# Side-chain replacements in a minibinder against a helix-turn-helix protein

The target was a helix-turn-helix DNA binding domain protein from unclassified Bclasvirinae.

Target sequence: MTIHTNDPAEAVRAHRLFIGLGQREMARRLHMDRRTLQRIEAGTDPCPPGVLDDARDLSDDFGRQVDAVLDEAERRDPADGPLPLSVVTNGNDADEWLRLVAGRAMVETPDTHPIVLVVETAHQNTA

Starting minibinder: SVEAELRRRFPDVSDHDIELAAELYRLLLAHDDPEEFVRALAEGYAASGKRRSLYDLADDYRRAR

Structure prediction before any mutation:
Amino acid sequence: MTIHTNDPAEAVRAHRLFIGLGQREMARRLHMDRRTLQRIEAGTDPCPPGVLDDARDLSDDFGRQVDAVLDEAERRDPADGPLPLSVVTNGNDADEWLRLVAGRAMVETPDTHPIVLVVETAHQNTA
Amino acid sequence: SVEAELRRRFPDVSDHDIELAAELYRLLLAHDDPEEFVRALAEGYAASGKRRSLYDLADDYRRAR
């Protein structure tokens, strides 16, 4: 078997799932309609040129932001307790990205540099 | 908003880089003076001959404070 490149549509889906984005927010960040991304990932439309590169850039950017959070937790004085990160639930699409970054960092951080998520509710959903 | 200020101050920078820098600010720097943050990025951007991304400058700011 020779070495082959990935199917571009499957690779785009893999980058989306690596971040944890829904198709709506991924499509917005790729500058395409949500239904177009849905058809690409389903295999019924071809993946346009450049889309995989953009998806790869998004997952790289996600990783850099997670790393910045992990670095902040590592630099925090342990006497101050865990690094608190505010996350907004039931918020807009930009809130979803930040919530995913914070969540990934909280899960990945070693026990010596704990992160705690401080849940904030969107205005309409506050009890 | 910091995103709006970044767009105004850096009209030659991609929306992508603006968004990433604003996301970092909201995630880790929200208690900092946004005018000082934007000023520091502008100084670093100019000093780099406009070759550094705003995200990298924002991350440098985070580590320096």
């Amino acid at each position: 078997m020779t070495i082959h490149t990935n199917d571009p549509a499957e690779a785009v889906r893999a980058h989306r799932l690596f971040i944890g984005l829904g198709q709506r927010e991924m499509a917005r960040r790729l500058h395409m309609d949500r239904r177009t991304l849905q058809r690409i990932e389903a295999g019924t439309d071809p993946c346009p040129p450049g889309v995989l590169d953009d998806a790869r850039d998004l997952s790289d950017d996600f990783g850099r932001q997670v790393d910045a959070v992990l670095d902040e937790a590592e630099r925090r004085d342990p006497a101050d307790g865990p690094l608190p990160l505010s996350v907004v639930t039931n918020g807009n699409d930009a809130d979803e990205w930040l919530r995913l970054v914070a969540g990934r960092a909280m899960v990945e951080t070693p026990d010596t540099h704990p992160i705690v998520l401080v849940v904030e509710t969107a205005h309409q959903n506050t009890a | 908003s910091v995103e709006a200020e970044l767009r105004r101050r850096f009209p030659d920078v991609s929306d992508h880089d603006i968004e990433l820098a604003a996301e970092l600010y909201r995630l880790l720097l929200a208690h900092d003076d946004p005018e000082e943050f934007v000023r520091a990025l502008a100084e670093g951007y100019a000093a780099s001959g406009k070759r550094r991304s705003l995200y990298d400058l924002a991350d440098d700011y985070r580590r320096a404070r």

All structures and effects on binding described here were computed by a prediction model, and none was measured in a laboratory.

## Step 1. Position 62

Replacing R with Q at position 62 was predicted to impair binding severely. In the binder's fourth helix, R62 had lain against target A68, D71 and E72, forming salt bridges with both acids. The variant could not be placed reliably, plausibly because neutral glutamine cannot supply that charge pairing. The starting sequence remained the working design.

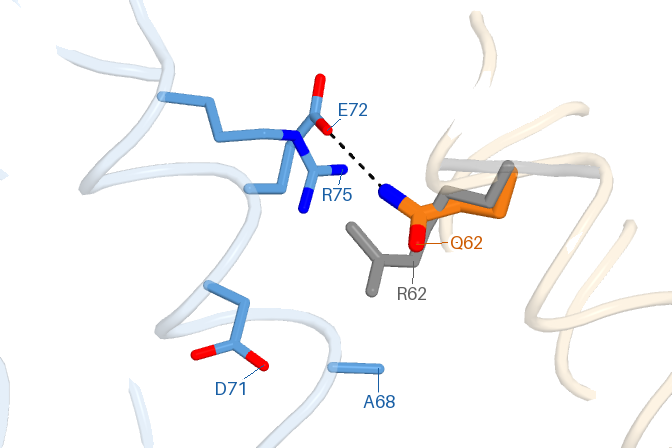
R to Q at position 62 beside target A68, D71, E72 and R75, with the old side chain gray, the new one orange and target residues blue. In every panel, a dashed line is a polar contact in that particular model; the discussion ignores those that don't recur across predictions.

## Step 2. Position 20

With L changed to M at position 20, predicted binding was improved. In the binder's second helix, leucine had rested on target D61 and made a backbone hydrogen bond to Q65. Methionine packed against both, although binder E19 lost its salt bridge to target R29. A flexible, unbranched chain may fit this polar helix surface more easily. M20 entered the working design.

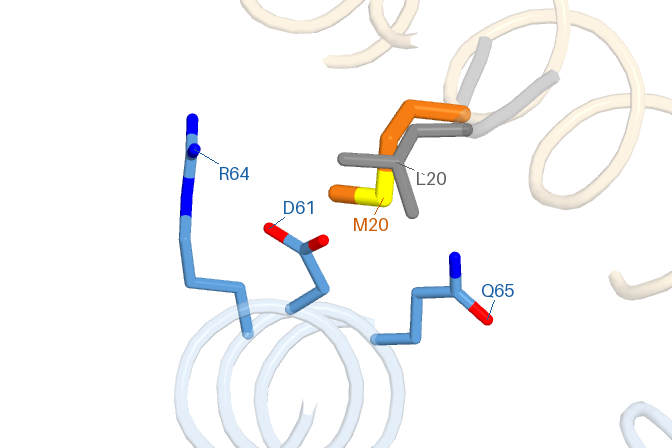
L to M at position 20, with target D61, R64 and Q65.

## Step 3. Positions 24 and 56

The variant with L to N at position 24 and D to A at position 56 was far inferior by the score. Binder L24 had only grazed target A68, while D56 had formed a salt bridge with target R64. No dependable pose emerged. Loss of the bridge or disturbance of the binder's own packing could have been responsible, and both replacements were discarded.

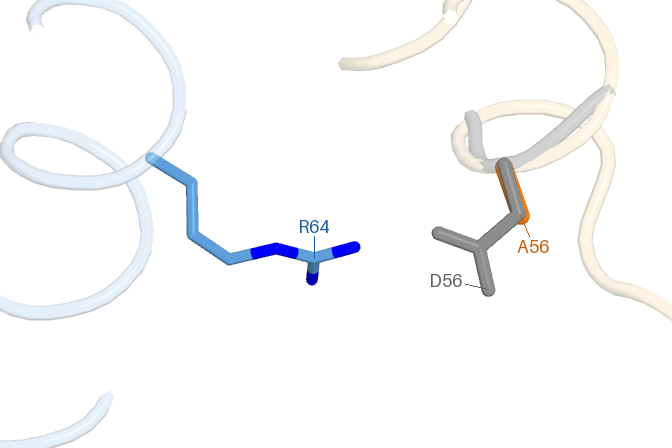
D to A at position 56 near target R64, with the variant overlaid on the earlier pose.

## Step 4. Position 23

Changing E to G at position 23 was predicted to improve binding. Glutamate, in the second helix, had hydrogen-bonded to target Q65 and packed against Q65, W97 and L98, whereas glycine made little contact. Binder M20 regained the backbone hydrogen bond to target Q65, while binder R63 lost its salt bridge to target D71. Removing a charge from a partly hydrophobic site may have let the helix settle more favorably. G23 was carried forward.

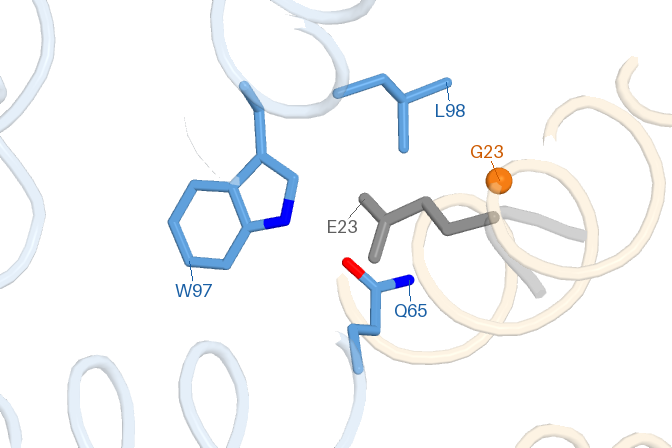
E to G at position 23, with target Q65, W97 and L98.

## Step 5. Positions 26 and 27

Together, R to Y at position 26 and L to E at position 27 greatly reduced predicted binding. Binder R26 had paired with target D95 and rested on L98, and binder L27 had packed against target L98 and V101. The variant's placement was uncertain. It both removed a salt bridge and brought an acid to a hydrophobic patch, so neither replacement could be blamed alone. Neither was kept.

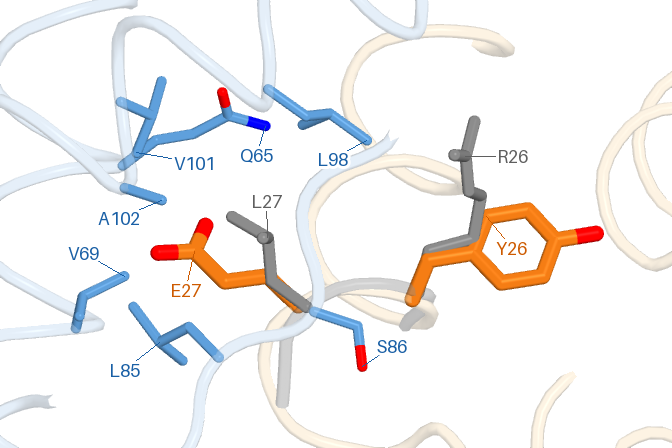
R to Y at position 26 and L to E at position 27, overlaid on the earlier pose near target V69, L85, L98 and V101.

## Step 6. Position 59

The design carrying D to H at position 59 was predicted to bind much worse. Both residues, in the fourth helix, only brushed target A68. However, binder R62 lost its packing on target A68, D71 and E72, even as binder R63 recovered its bridge to D71. The damage may therefore have been indirect, through displacement of R62. The working design retained D59.

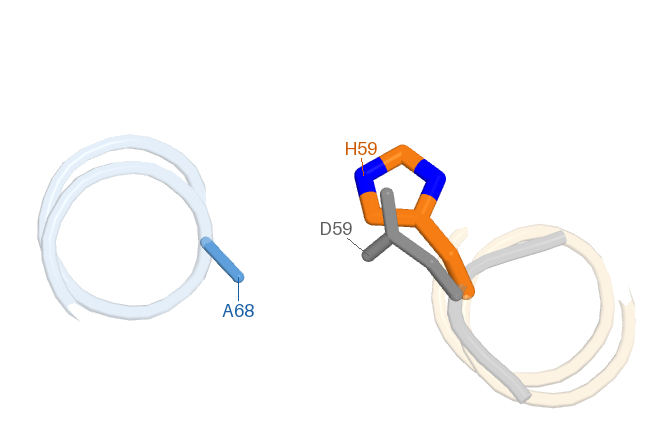
D to H at position 59, with target A68.

## Step 7. Position 27

Predicted binding fell sharply with L to T at position 27. Leucine had packed against target L98 and V101, but threonine made only glancing contact with V69, L85 and L98. The shorter, more polar side chain probably left this hydrophobic patch poorly filled. L27 stayed.

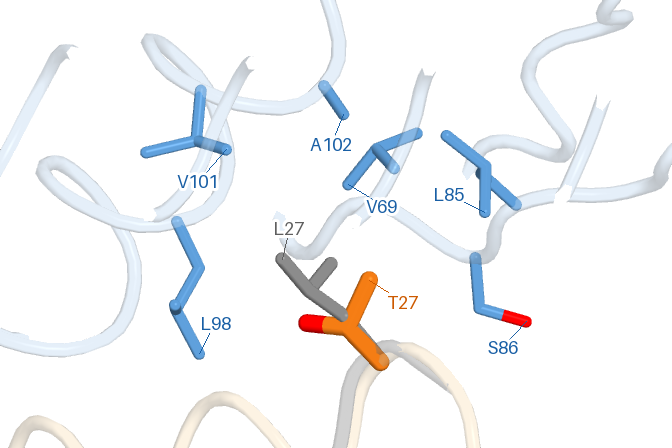
L to T at position 27, with target V69, L85, L98, V101 and A102.

## Step 8. Position 20

Reverting M to L at position 20 was predicted to impair binding. Leucine preserved methionine's contacts with target D61 and Q65 and added one with W97, so the contacts did not explain the decline. The result nevertheless agreed with step 2, and M20 was retained.

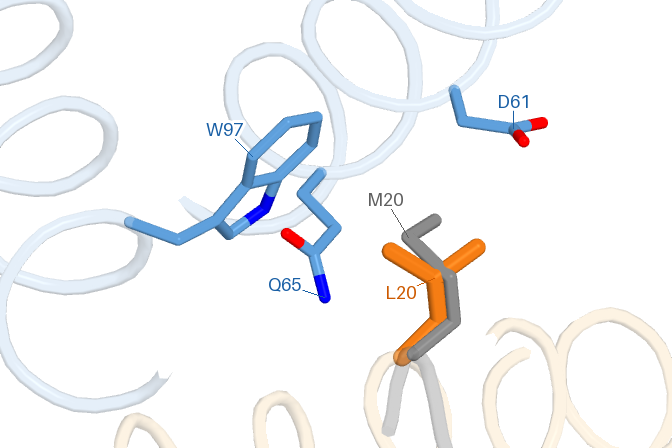
M to L at position 20, with target D61, Q65 and W97.

## Step 9. Positions 23 and 65

Combining G to W at position 23 with R to D at position 65 gave a design far inferior by the score. Tryptophan packed against target Q65, W97 and L98, where glycine had left space. In the binder's terminal loop, R65 had formed a salt bridge with target E72, whereas aspartate merely skimmed target R75. Crowding, charge reversal or both may have outweighed the added packing. The pair was rejected.

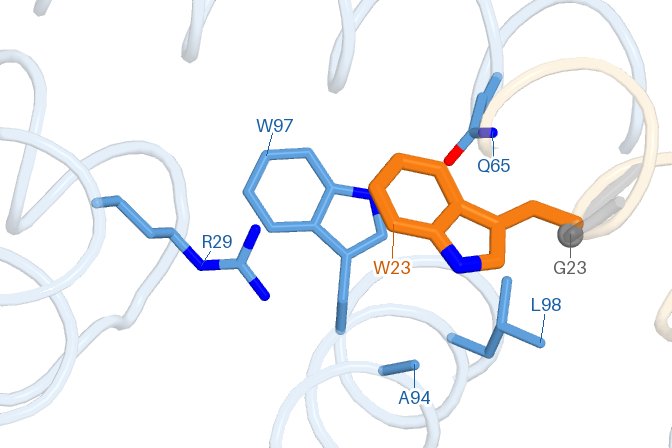
G to W at position 23, with target Q65, A94, W97 and L98.

## Step 10. Position 62

With R replaced by L at position 62, the design was predicted to bind worse. Leucine lost arginine's salt bridges to target D71 and E72 and made only faint contacts. Binder R63 picked up a bridge to D71 but lost its backbone hydrogen bond to target R75, and apparently could not compensate fully. R62 remained.

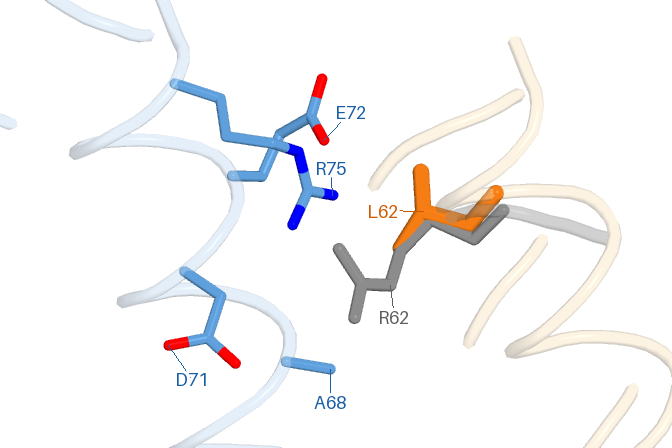
R to L at position 62, with target A68, D71, E72 and R75.

## Step 11. Positions 16 and 55

Predicted binding was improved by H to D at position 16 together with Y to F at position 55. In the second helix, aspartate exchanged histidine's hydrogen bond to target D61 for a nearby like charge. In the fourth, phenylalanine kept the packing on target R64 and Q65 but lost tyrosine's hydrogen bond to the R64 backbone. These local changes did not account for the gain, although binder R63 now bridged to target D71 and packed against R75. Both replacements joined the working design, their separate contributions unresolved.

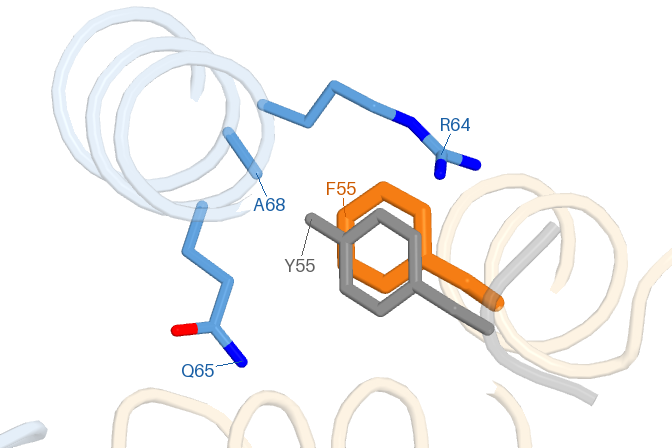
Y to F at position 55, with target R64, Q65 and A68.

## Step 12. Positions 20 and 26

The pairing of M to S at position 20 and R to L at position 26 was inferior by the score. Serine scarcely reached target Q65, losing methionine's packing and backbone hydrogen bond. Leucine still lay on target L98 but could not replace arginine's salt bridge to D95. Either loss could have mattered, and the working design was unchanged.

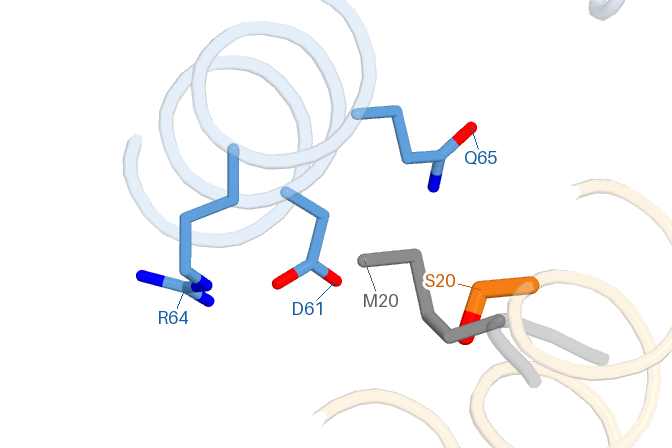
M to S at position 20, with target D61, R64 and Q65.

## Step 13. Position 62

In the updated working design, R to L at position 62 greatly reduced predicted binding. Leucine packed on target E72, but both salt bridges disappeared, and binder R63 lost its hydrogen bond and packing with target R75. Because R63 already bridged to target D71, it may have had less compensation to offer than in step 10. R62 was kept.

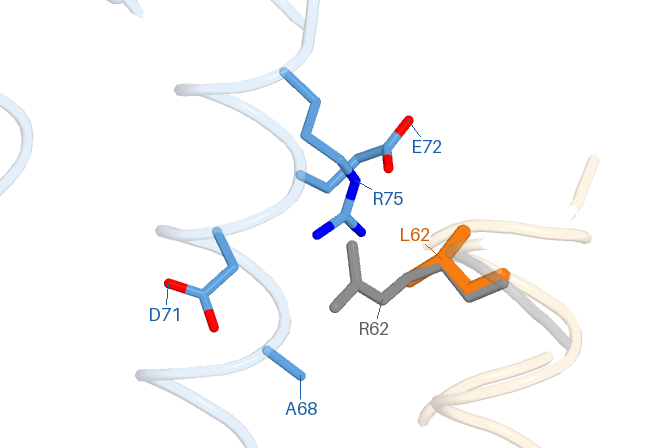
R to L at position 62, shown against target A68, D71, E72 and R75.

## Step 14. Positions 16 and 27

Predicted binding was essentially unchanged by D to A at position 16 with L to I at position 27. Alanine removed the like charge near target D61 and made no lasting contact. Isoleucine kept target V101 and traded L98 for V69, L85 and A102. The patch appeared to accept another hydrophobic residue of the same size, though the two effects could have offset each other. Neither replacement was adopted.

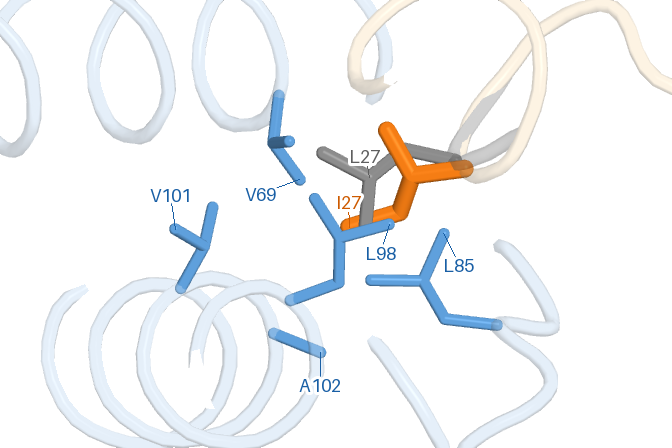
L to I at position 27, with target V69, L85, L98, V101 and A102.

## Step 15. Position 62

Reversing the charge, R to E at position 62, was predicted to impair binding heavily. Glutamate formed a salt bridge with target R75, but gave up those to D71 and E72 and set a negative charge beside E72. Binder R63 also lost its backbone hydrogen bond to R75. The two target acids seemed to matter more here than the neighboring base, and R62 stayed.

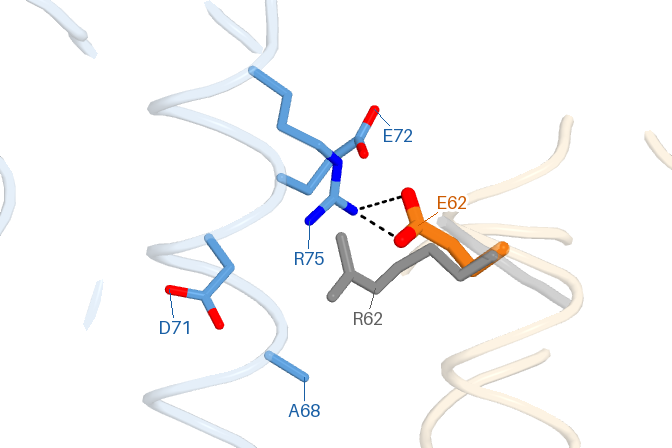
R to E at position 62, with target A68, D71, E72 and R75.

## Step 16. Positions 23 and 63

A variant with G to L at position 23 and R to A at position 63 was predicted to bind far worse. Leucine added packing on target A94, W97 and L98, while binder M20 lost its packing on target Q65. Alanine kept the backbone hydrogen bond to target R75 but lost the bridge to D71. As in step 9, added bulk coincided with loss of an arginine, leaving the cause ambiguous. Both were dropped.

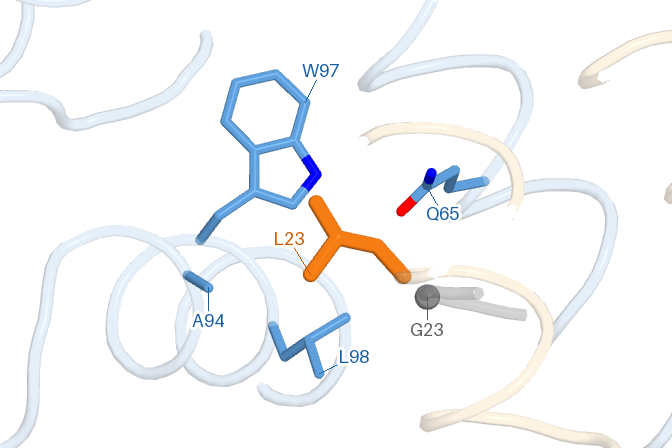
G to L at position 23, with target Q65, A94, W97 and L98.

## Step 17. Position 28

Replacing L with K at position 28 made the design much inferior by the score. Leucine had packed against target V69 and E72, whereas lysine left them and only grazed S86. Binder L29 took over those contacts and binder L27 lost target V101, suggesting that the charged residue had shifted the second helix. L28 was retained.

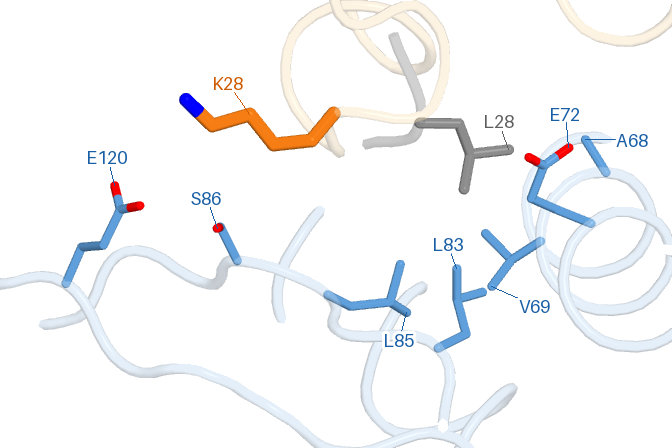
L to K at position 28, with target A68, V69, E72, L85 and S86.

## Step 18. Position 19

Changing E to Q at position 19 left predicted binding about the same. Both residues made only marginal contact with target Q65, so charge at this second-helix position appeared unimportant. The working design kept E19.

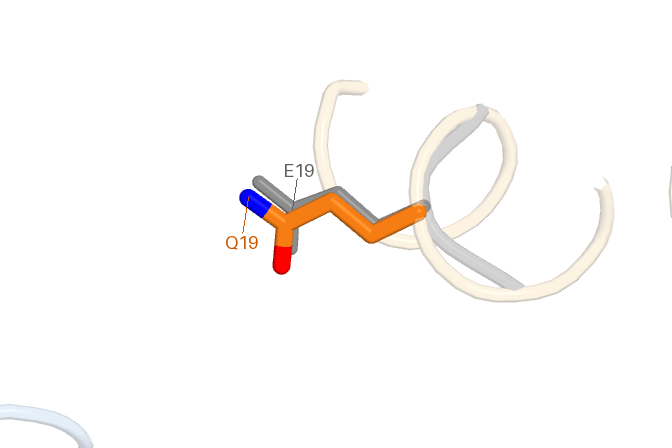
E to Q at position 19, with no target residue near enough to be drawn.

## Step 19. Positions 26 and 28

Predicted binding was greatly reduced by R to I at position 26 with L to F at position 28. Isoleucine stayed on target L98 but lost the salt bridge to D95. Phenylalanine added target A68 and L85 to leucine's contacts, yet binder L27 lost target V101. The ring may have displaced its neighbor, although the missing bridge could also have contributed. The pair was not kept.

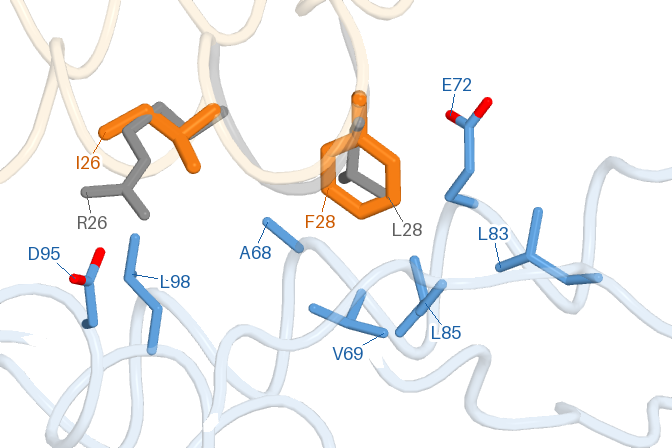
R to I at position 26 and L to F at position 28, with target A68, V69, E72, L85, D95 and L98.

## Final design and target preferences

The best design, from step 11, carried D16, M20, G23 and F55. It was predicted to bind far better than the starting minibinder, with a confidently modelled interface.

Final sequence: SVEAELRRRFPDVSDDDIEMAAGLYRLLLAHDDPEEFVRALAEGYAASGKRRSLFDLADDYRRAR

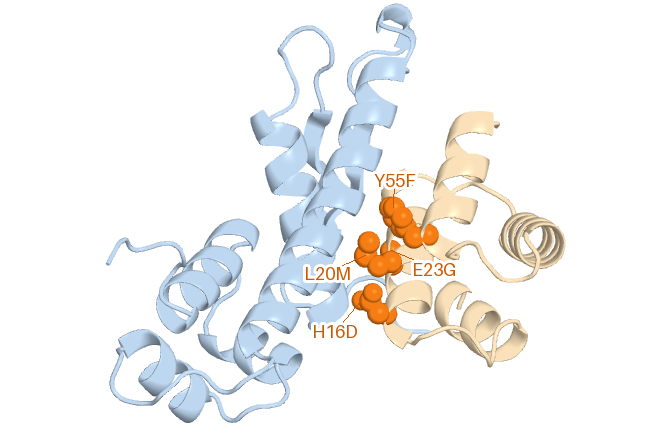
The final complex, with the target pale blue, the binder pale orange and side chains that differ from the start as orange spheres.

The predictions favored arginine at binder position 62, facing target D71 and E72, over neutral, hydrophobic or acidic alternatives. Binder R63 and R65 reinforced this acidic site, while R26 paired with target D95 and D56 with target R64. Variants lacking any of these four scored lower, though each also carried a second replacement.

The predictions also favored medium-sized hydrophobic residues at binder positions 27 and 28: leucine, or perhaps isoleucine, against target L98 and V101, and leucine against V69 and E72. Along the target helix bearing D61, R64 and Q65, methionine was preferred at binder position 20 and glycine over glutamate at 23, with an aromatic ring at 55 throughout. Binder position 19 and probably 16 were more tolerant.

The changes to avoid, according to the predictions, were loss of the positive charge at binder position 62, polar or charged residues at 27 and 28, and histidine at 59. Added bulk at 23 or 28 was suspect but never tested alone, and extra contacts did not by themselves ensure better predicted binding.